User: The target is a STAS domain-containing protein.

Target sequence: MSTGKIQFAEQNGSFVLKFVGEVRLTLCSALDSTIEKIFAALNFSAIIIDLTETQSIDSTTLGLLAKLSILSRQKIGLLPTLVTTNPDITRLLQSMGFDQVFNIVDRPIPCPECLSDLPPQDQSEDVVRDKVLEAHRILMGLNESNREAFHDLVSALERH

Starting binder: SEEELEELEGDRLLKNFKFALSALEIYRRFIDDPDVDEAVEIFRRAGNLDNLTPEERRRARELIRRIKRRNR

Co-folded model of the target and the binder:
Amino acid sequence: MSTGKIQFAEQNGSFVLKFVGEVRLTLCSALDSTIEKIFAALNFSAIIIDLTETQSIDSTTLGLLAKLSILSRQKIGLLPTLVTTNPDITRLLQSMGFDQVFNIVDRPIPCPECLSDLPPQDQSEDVVRDKVLEAHRILMGLNESNREAFHDLVSALERH
Amino acid sequence: SEEELEELEGDRLLKNFKFALSALEIYRRFIDDPDVDEAVEIFRRAGNLDNLTPEERRRARELIRRIKRRNR
Repeated sequence: MSTGKIQFAEQNGSFVLKFVGEVRLTLCSALDSTIEKIFAALNFSAIIIDLTETQSIDSTTLGLLAKLSILSRQKIGLLPTLVTTNPDITRLLQSMGFDQVFNIVDRPIPCPECLSDLPPQDQSEDVVRDKVLEAHRILMGLNESNREAFHDLVSALERH
Repeated sequence: SEEELEELEGDRLLKNFKFALSALEIYRRFIDDPDVDEAVEIFRRAGNLDNLTPEERRRARELIRRIKRRNR
């Protein structure tokens, strides 16, 4: 069982986010901050999401990745590329409708030499809840199956 | 019947095992409910849908139904 981490690099006009191991909700603040940093940058031509070492990935992280895709389309007119070689991860992504929001490829990519771990971020429980809500509202918007899967959770969190 | 509808809803959630575990981890973090703790432990022990015993599947379905009813 591998401790989850998110790694980030900027290389040759591309941003790379690599997700390693069991990626959980605890990293959602660091990921969201990195998404904001990417789209504050002035010049880049590609965003690559590397899931080739991902053992599991939770729905909040997936919702934030969908947020990243929406921003990429809005700001630079491009779909990000998402790399996965694990058929279980591929099936999860397809079930979520991610083939509509990412260019999914099933080949490994060269690992950038400058990958660094995203540091944990402390944020209040209210801020974390808001990020969880945002992520799941985005997932619910992708297709009917996601809406049905997460409607009750979102309603419960909105009341607490 | 209401029981048939609840079984179909539970089966849908169990078919999306990884999403069910993700949702339960969120419930556990933000909503203090001992049924959530038990459900998380069942799902973590199993690791995937195929490893749930018939008893665990029935129990998980009941727990999810109670959690959704209580937090509706």

All structures and binding outcomes here are model predictions, not assay measurements.

The first trial is K68N. The binder's Lys68 lies against the target's Asp152 and forms a salt bridge with it. Does the substitution improve complementarity?

Model: No, predicted binding is far worse, and the model cannot place the binder reliably. Asparagine is shorter and neutral, so losing the charge pairing is the likely cause.

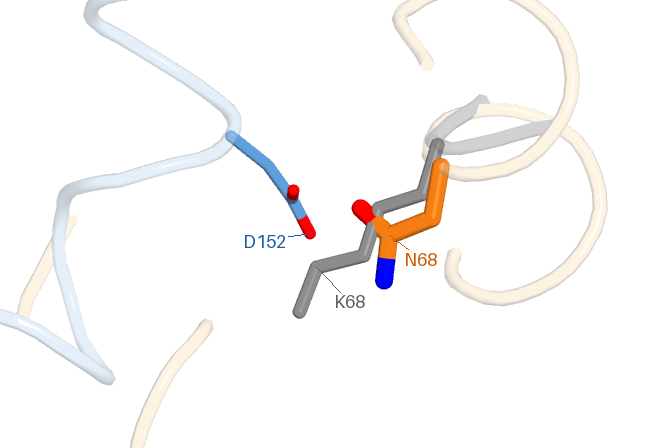
K68N near target Asp152, overlaid on the earlier pose, with the old side chain gray, the new one orange and target residues blue. These views use one predicted model apiece and draw its polar contacts as dashes; the text follows the consensus of the predictions, so the two can differ.

User: Next come F19M, R29N and R44K. Phe19 touches the target's Leu92, Met96 and Phe150, Arg29 pairs with its Glu125, and Arg44 sits near its like-charged Arg24. Is this variant predicted to bind better?

Model: No, it is predicted worse, with no dependable placement. Asn29 cannot form a salt bridge, which may matter, but no substitution can be blamed individually.

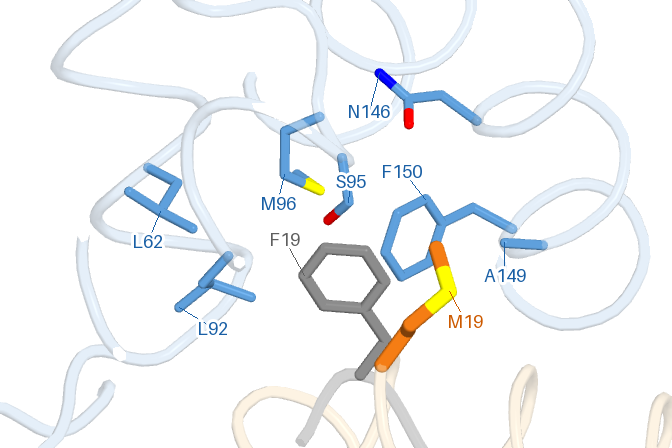
F19M overlaid on the earlier pose, near target Leu92, Met96 and Phe150.

User: Phe30 rests on the target's Val128, Arg129 and Leu157. F30Y: keep or toss?

Model: Toss; predicted binding drops sharply and the pose becomes uncertain. Tyrosine adds only a hydroxyl, suggesting that this largely nonpolar patch lacks room or a partner for it.

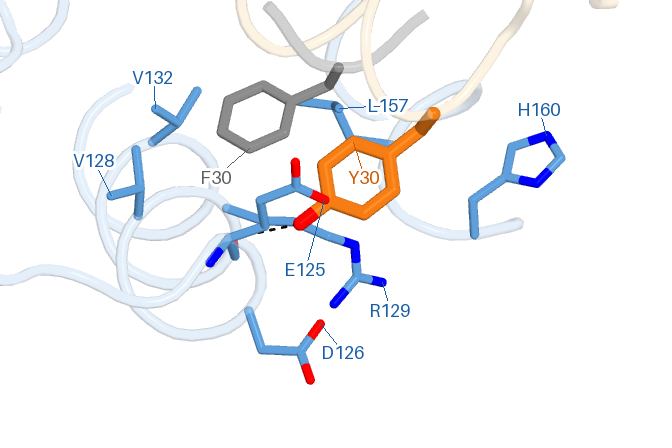
F30Y with target Val128, Arg129, Val132 and Leu157.

User: Arg72, the binder's last residue, makes a backbone hydrogen bond to the target's Arg159. Does R72S make the association less stable?

Model: No, computed stability is about the same. Ser72 keeps the bond, which needs no particular side chain, although Lys68 stops packing against the target's Asp152. The starting design stays in front.

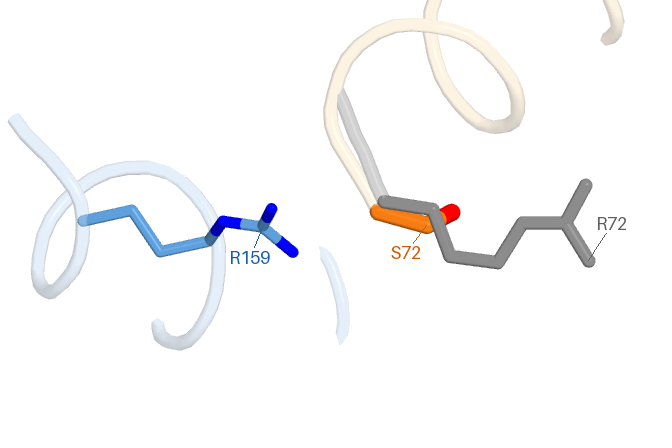
R72S beside target Arg159.

User: Ala23 only grazes the target's Leu153. Would A23M be preferred over the starting design?

Model: Yes, it is predicted to bind better and becomes the current lead. Met23 reaches the target's Phe150 and Leu153, probably filling hydrophobic space that alanine leaves empty. The pose shifts: Tyr27 gains a hydrogen bond to the target's Leu153 backbone, Ser22 loses one to its Ser59 backbone, and Ile26 leaves its Val132 and Leu157.

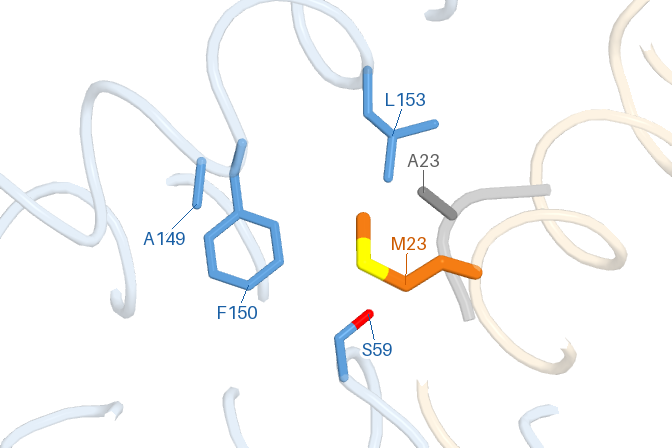
A23M with target Ser59, Ala149, Phe150 and Leu153.

User: Lys18 now touches the target's Ser56 and forms a salt bridge with its Glu22. Does K18D improve the fit?

Model: No, predicted binding worsens. Asp18 still meets Ser56, but reversing the charge removes the bridge, plausibly explaining the decline. Tyr27 also loses its hydrogen bond.

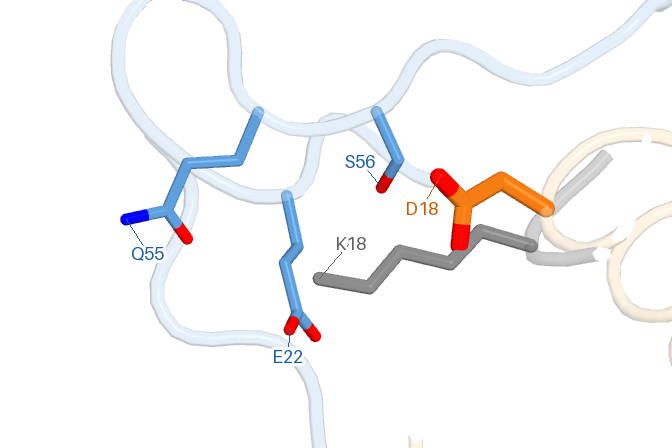
K18D with target Glu22, Gln55 and Ser56.

User: Take E9Y, I31L and R70Y together. Glu9 is near the target's like-charged Glu148, Ile31 rests on its Ala156, and Arg70 brushes its Arg159. Is this predicted to be the better binder?

Model: No, it is predicted comparable, so the current lead stands. Tyr9 finds no lasting partner, while Leu31 and Tyr70 reproduce the old contacts. These edge positions seem tolerant.

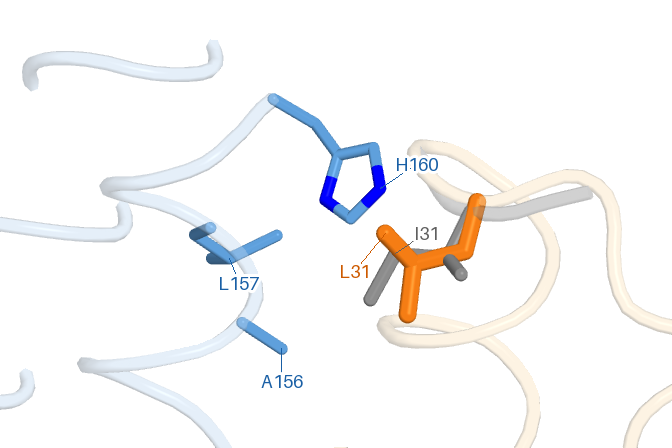
I31L with target Ala156, Leu157 and His160.

User: In the current lead, Phe19 contacts the target's Asp58, Ser59, Leu92 and Phe150. F19L: keep or toss?

Model: Either; predicted binding is essentially unaffected, and Phe19 stays. Leu19 settles against the target's Met96 and Phe150, Ser22 regains its bond to the Ser59 backbone, and Ile26 returns to Val132. Those gains may offset losing the ring.

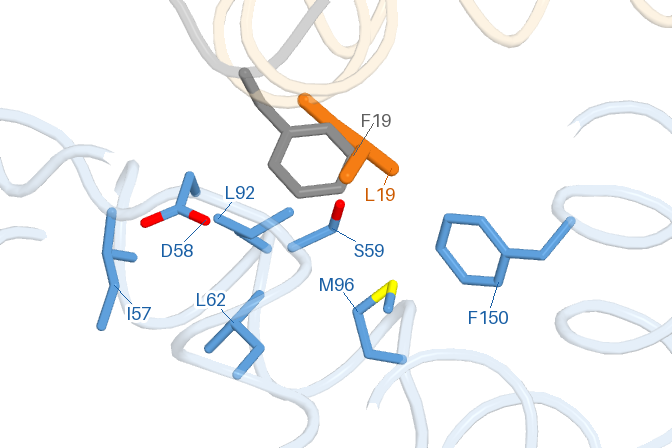
F19L with target Ser59, Leu92, Met96 and Phe150.

User: Consider R12Q, E25K and Y27F. Arg12 and Glu25 lightly touch the target's Ser145 and Arg24, respectively, while Tyr27 lies on its Leu153 and hydrogen-bonds to that backbone. Do they destabilize the association?

Model: Yes, the modelled association is much less stable, with no clear pose. Phe27 lacks the bonding hydroxyl and Lys25 could repel the target's Arg24, but neither effect is isolated.

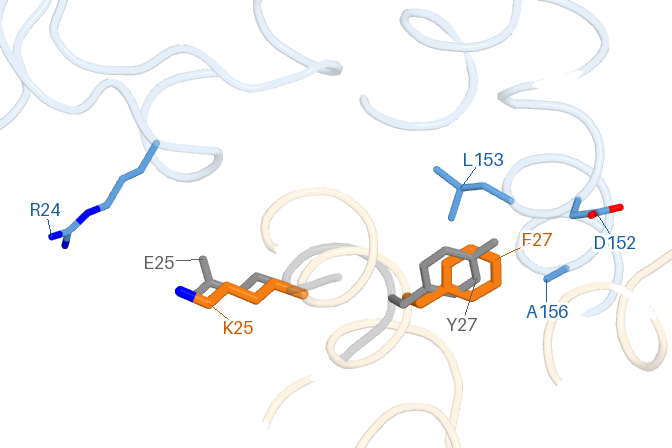
Y27F and E25K with target Arg24, Asp152, Leu153 and Ala156.

User: Now F19L comes with F30H and R70F. Phe19 and Arg70 sit as before, and Phe30 covers the target's Val128, Arg129, Val132 and Leu157. Would this be preferred over the current lead?

Model: No, the current lead is predicted to bind far better, and the variant's placement is unreliable. F19L alone is neutral and position 70 has accepted a ring, so suspicion falls on polar histidine in Phe30's hydrophobic site.

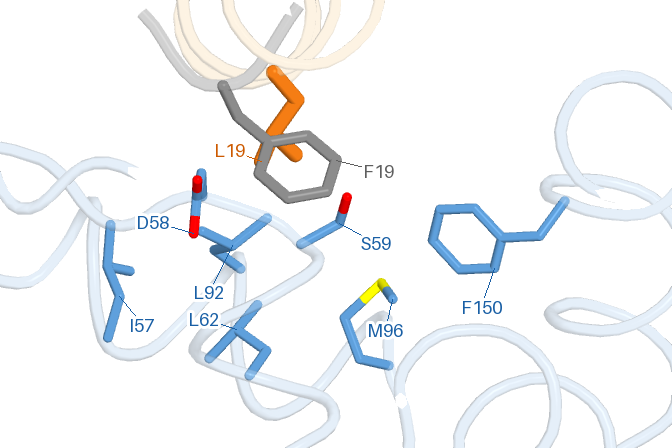
F19L overlaid on the earlier pose, near target Ser59, Leu92, Met96 and Phe150.

User: What about F19V, I26L and F30Y? Ile26 contacts the target's Leu25 and Leu153, between the patches under Phe19 and Phe30. Does complementarity improve?

Model: No, predicted binding is far worse, and no trustworthy pose emerges. F30Y is damaging alone in the starting design and could suffice here, leaving Val19 and Leu26 hard to judge.

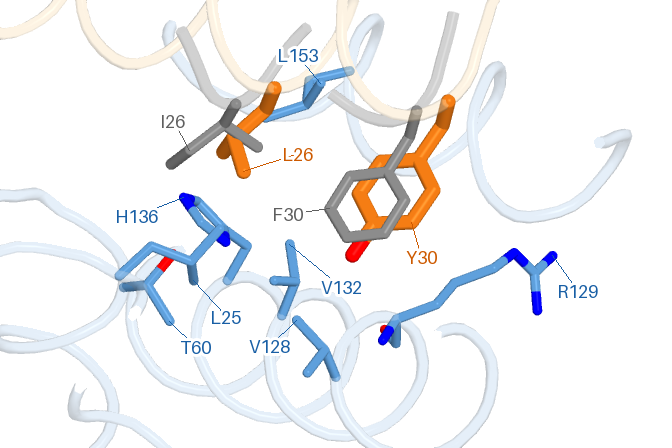
F30Y and I26L with target Leu25, Val128, Val132 and Leu153.

User: Arg29 lies along the target's Leu25 and forms a salt bridge with its Glu125. Is R29Y predicted to bind better?

Model: No, it is predicted far worse, without a settled position on the target. Tyrosine could offer packing but no positive charge. Together with the Asn29 variant, this suggests the bridge matters.

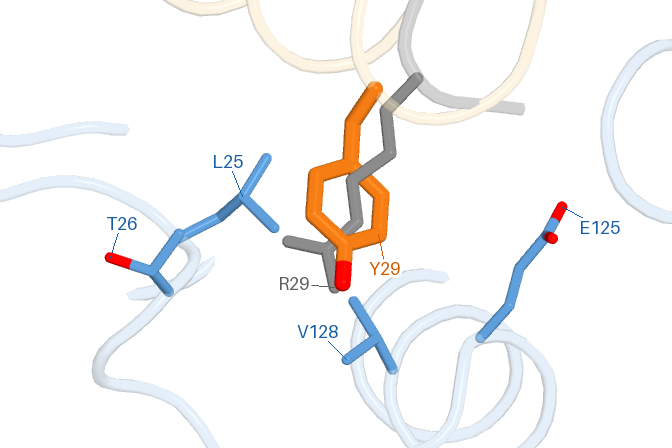
R29Y with target Leu25, Thr26, Glu125 and Val128.

User: Asn16 skims the target's Asp88 and Leu92, Lys18 pairs with its Glu22, and Phe19 contacts the patch around its Leu92 and Phe150. N16Q, K18D and F19L: keep or toss?

Model: Keep; predicted binding improves, making this the current lead. Gln16 and Asp18 just reach the target's Ser95 and Ser56, respectively, and Leu19 meets its Met96 and Phe150. Ser22 bonds to the Ser59 backbone and Ile26 recovers Val132 and Leu157, though Tyr27 loses its hydrogen bond. Separately, K18D is unfavorable and F19L neutral, so the gain may come from Gln16 or from the combination reseating the helix.

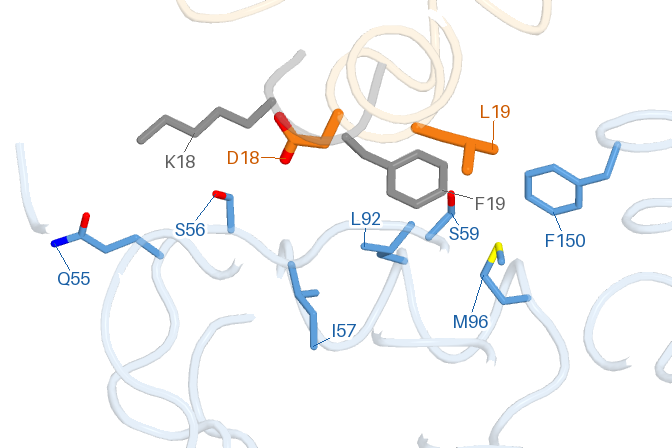
F19L and K18D with target Ser56, Ser59, Met96 and Phe150.

User: The binder's Gly10, Leu14 and Val40 make no persistent target contact. Do G10I, L14I and V40I make the association less stable?

Model: No, it is predicted to become more stable, and this becomes the current lead. The isoleucines also stay off the target, but Gln16 now hydrogen-bonds to its Ser95, Leu19 reaches its Ser59, and Glu9 touches its Glu148. The effect looks indirect, perhaps through firmer binder helices or internal packing.

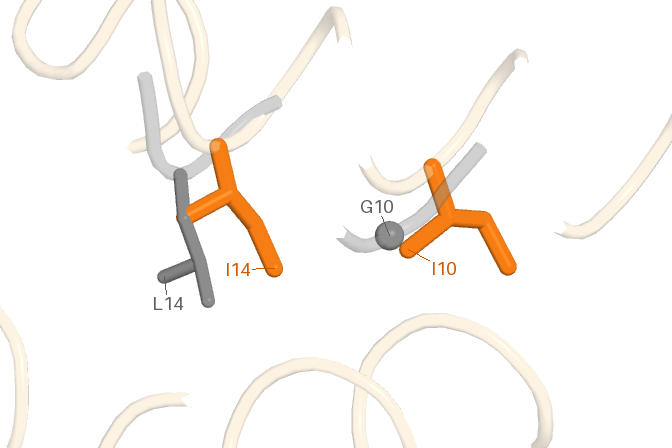
G10I and L14I, with no target residue close enough to draw.

User: Next are Q16H, E25T and R70D. Gln16 bonds to the target's Ser95, Glu25 grazes its Arg24, and Arg70 has no regular partner. Would this variant be preferred?

Model: No, the current lead is predicted to bind better. His16 only brushes the target's Arg91 and Ser95, Thr25 is out of contact, and Asp70 skims its Arg159. The lost Ser95 bond is one plausible cause.

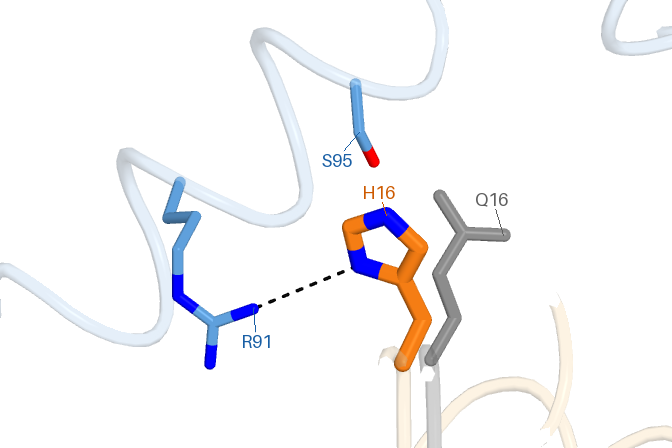
Q16H with target Arg91 and Ser95.

User: Glu9 touches the target's Glu148, Ser22 rests on its Asp58 and hydrogen-bonds to its Ser59, and Arg72 now pairs with its Asp152 besides bonding to Arg159. Do E9D, S22N and R72W improve complementarity?

Model: No, predicted binding is far worse. Asp9 loses contact, and Trp72 lies on Asp152 without either of arginine's bonds. Asn22 keeps the Ser59 bonds, but its bulk may displace neighbors: Gln16, Leu19 and Ile26 all lose contacts. The causes cannot be separated.

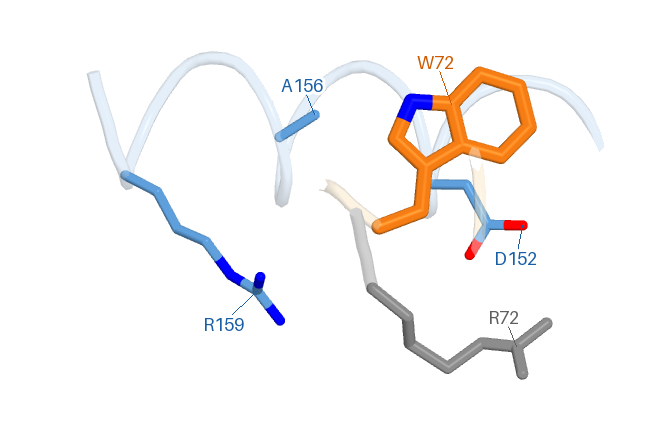
R72W with target Asp152, Ala156 and Arg159.

User: Met23, Ile26 and Phe30 together cover the target's Val128, Arg129, Val132, Leu153 and Leu157. Is a variant with M23V, I26L and F30T predicted to bind better?

Model: No, it is predicted far worse, and its pose is unresolved. Valine and threonine are smaller than what they replace, and leucine branches differently, so together they probably undo the central hydrophobic packing.

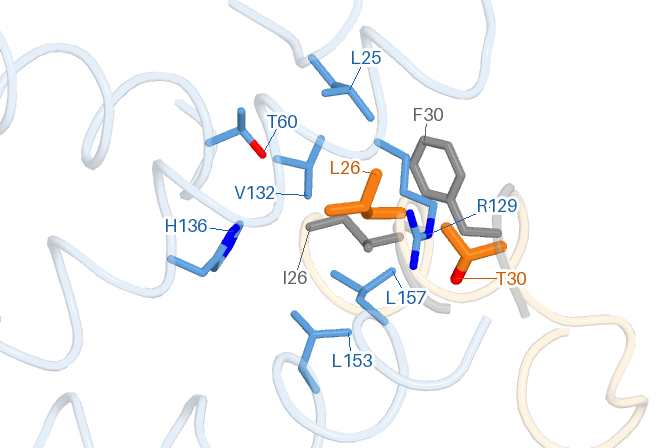
I26L and F30T overlaid on the earlier pose, near target Val132, Leu153 and Leu157.

User: Glu9 touches the target's Glu148, Leu19 its Ser59, Leu92 and Met96, and Tyr27 its Leu153. E9Q, L19F and Y27F: keep or toss?

Model: Toss; predicted binding falls steeply. Gln9 keeps only a light touch, while Phe19 adds the target's Phe150 and Phe27 its Ala156. However, Ser22 loses its bonds to Ser59 and Ile26 leaves Val132, so the added packing may come at the expense of how the helix sits.

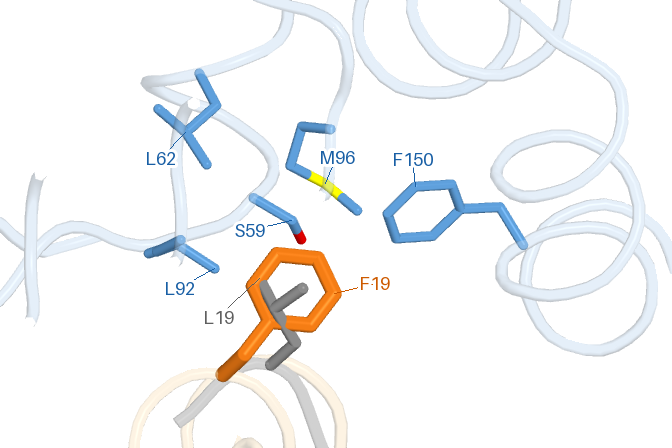
L19F with target Ser59, Leu92, Met96 and Phe150.

User: Ile14 is off the interface, Gln16 bonds to the target's Ser95, and Leu19 sits as just described. Do I14L, Q16N and L19F make the association less stable?

Model: Yes, it is predicted much less stable. Leu14 makes no lasting contact, and the shorter Asn16 misses Ser95, merely grazing Leu92. Phe19 meets the target's Ser59, Met96 and Phe150, and Ser22 again loses its bonds. The ring may crowd this arrangement, although it is no handicap in an earlier lead and is not isolated here.

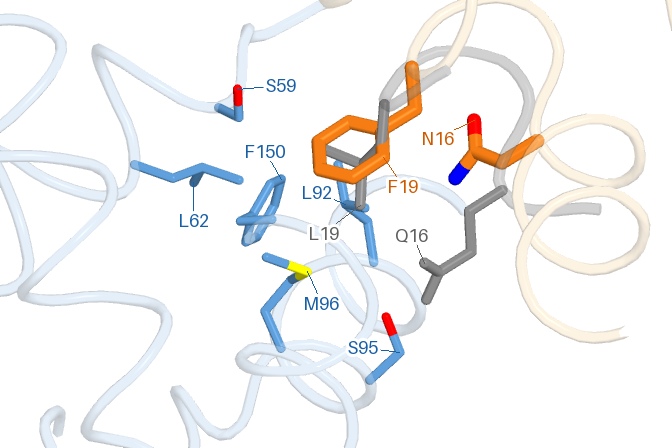
L19F and Q16N with target Ser59, Leu92, Ser95 and Met96.

User: Which design is best overall?

Model: The current lead, carrying G10I, L14I, N16Q, K18D, F19L, A23M and V40I. It is predicted to bind far better than the start, with a confidently modelled interface.

Final binder: SEEELEELEIDRLIKQFDLALSMLEIYRRFIDDPDVDEAIEIFRRAGNLDNLTPEERRRARELIRRIKRRNR

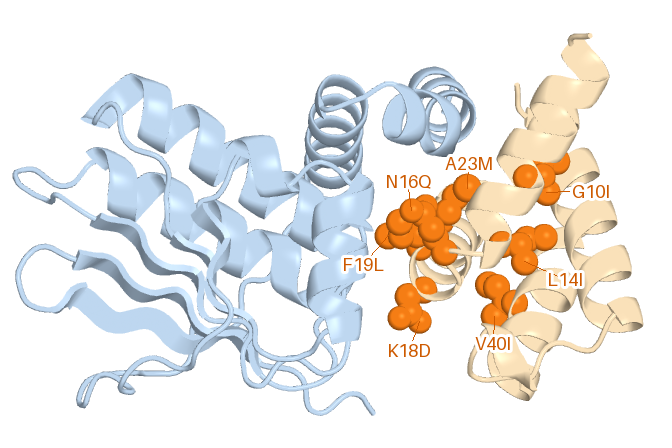
The final complex, with the target pale blue, the binder pale orange and side chains that differ from the start as orange spheres.

User: What does this target want from a binder?

Model: The predictions favor a hydrophobic face along the binder's second helix. Leu19 meets the target's Leu92 and Met96, Met23 and Tyr27 its Leu153, Ile26 its Val132, Leu153 and Leu157, and Phe30 the patch from Val128 to Leu157. Position 31 accepts isoleucine or leucine against Ala156. The clearest individual lessons are a long nonpolar side chain at 23 and an unmodified phenyl ring at 30.

Around that face, they favor positive charges at binder positions 29 and 68, pairing with the target's Glu125 and Asp152. In the final design, Arg12 and Arg72 add bridges to its Glu148 and Asp152, while Gln16 and the small Ser22 hydrogen-bond to its Ser95 and Ser59.

They disfavor neutralizing 29 or 68 and putting polar groups at 30. Less certainly, they argue against shrinking 23, replacing Gln16 or Tyr27, and restoring Phe19 in the final design. Extra contacts are not always expected to help, especially when they cost the hydrogen bonds to the target's Ser59.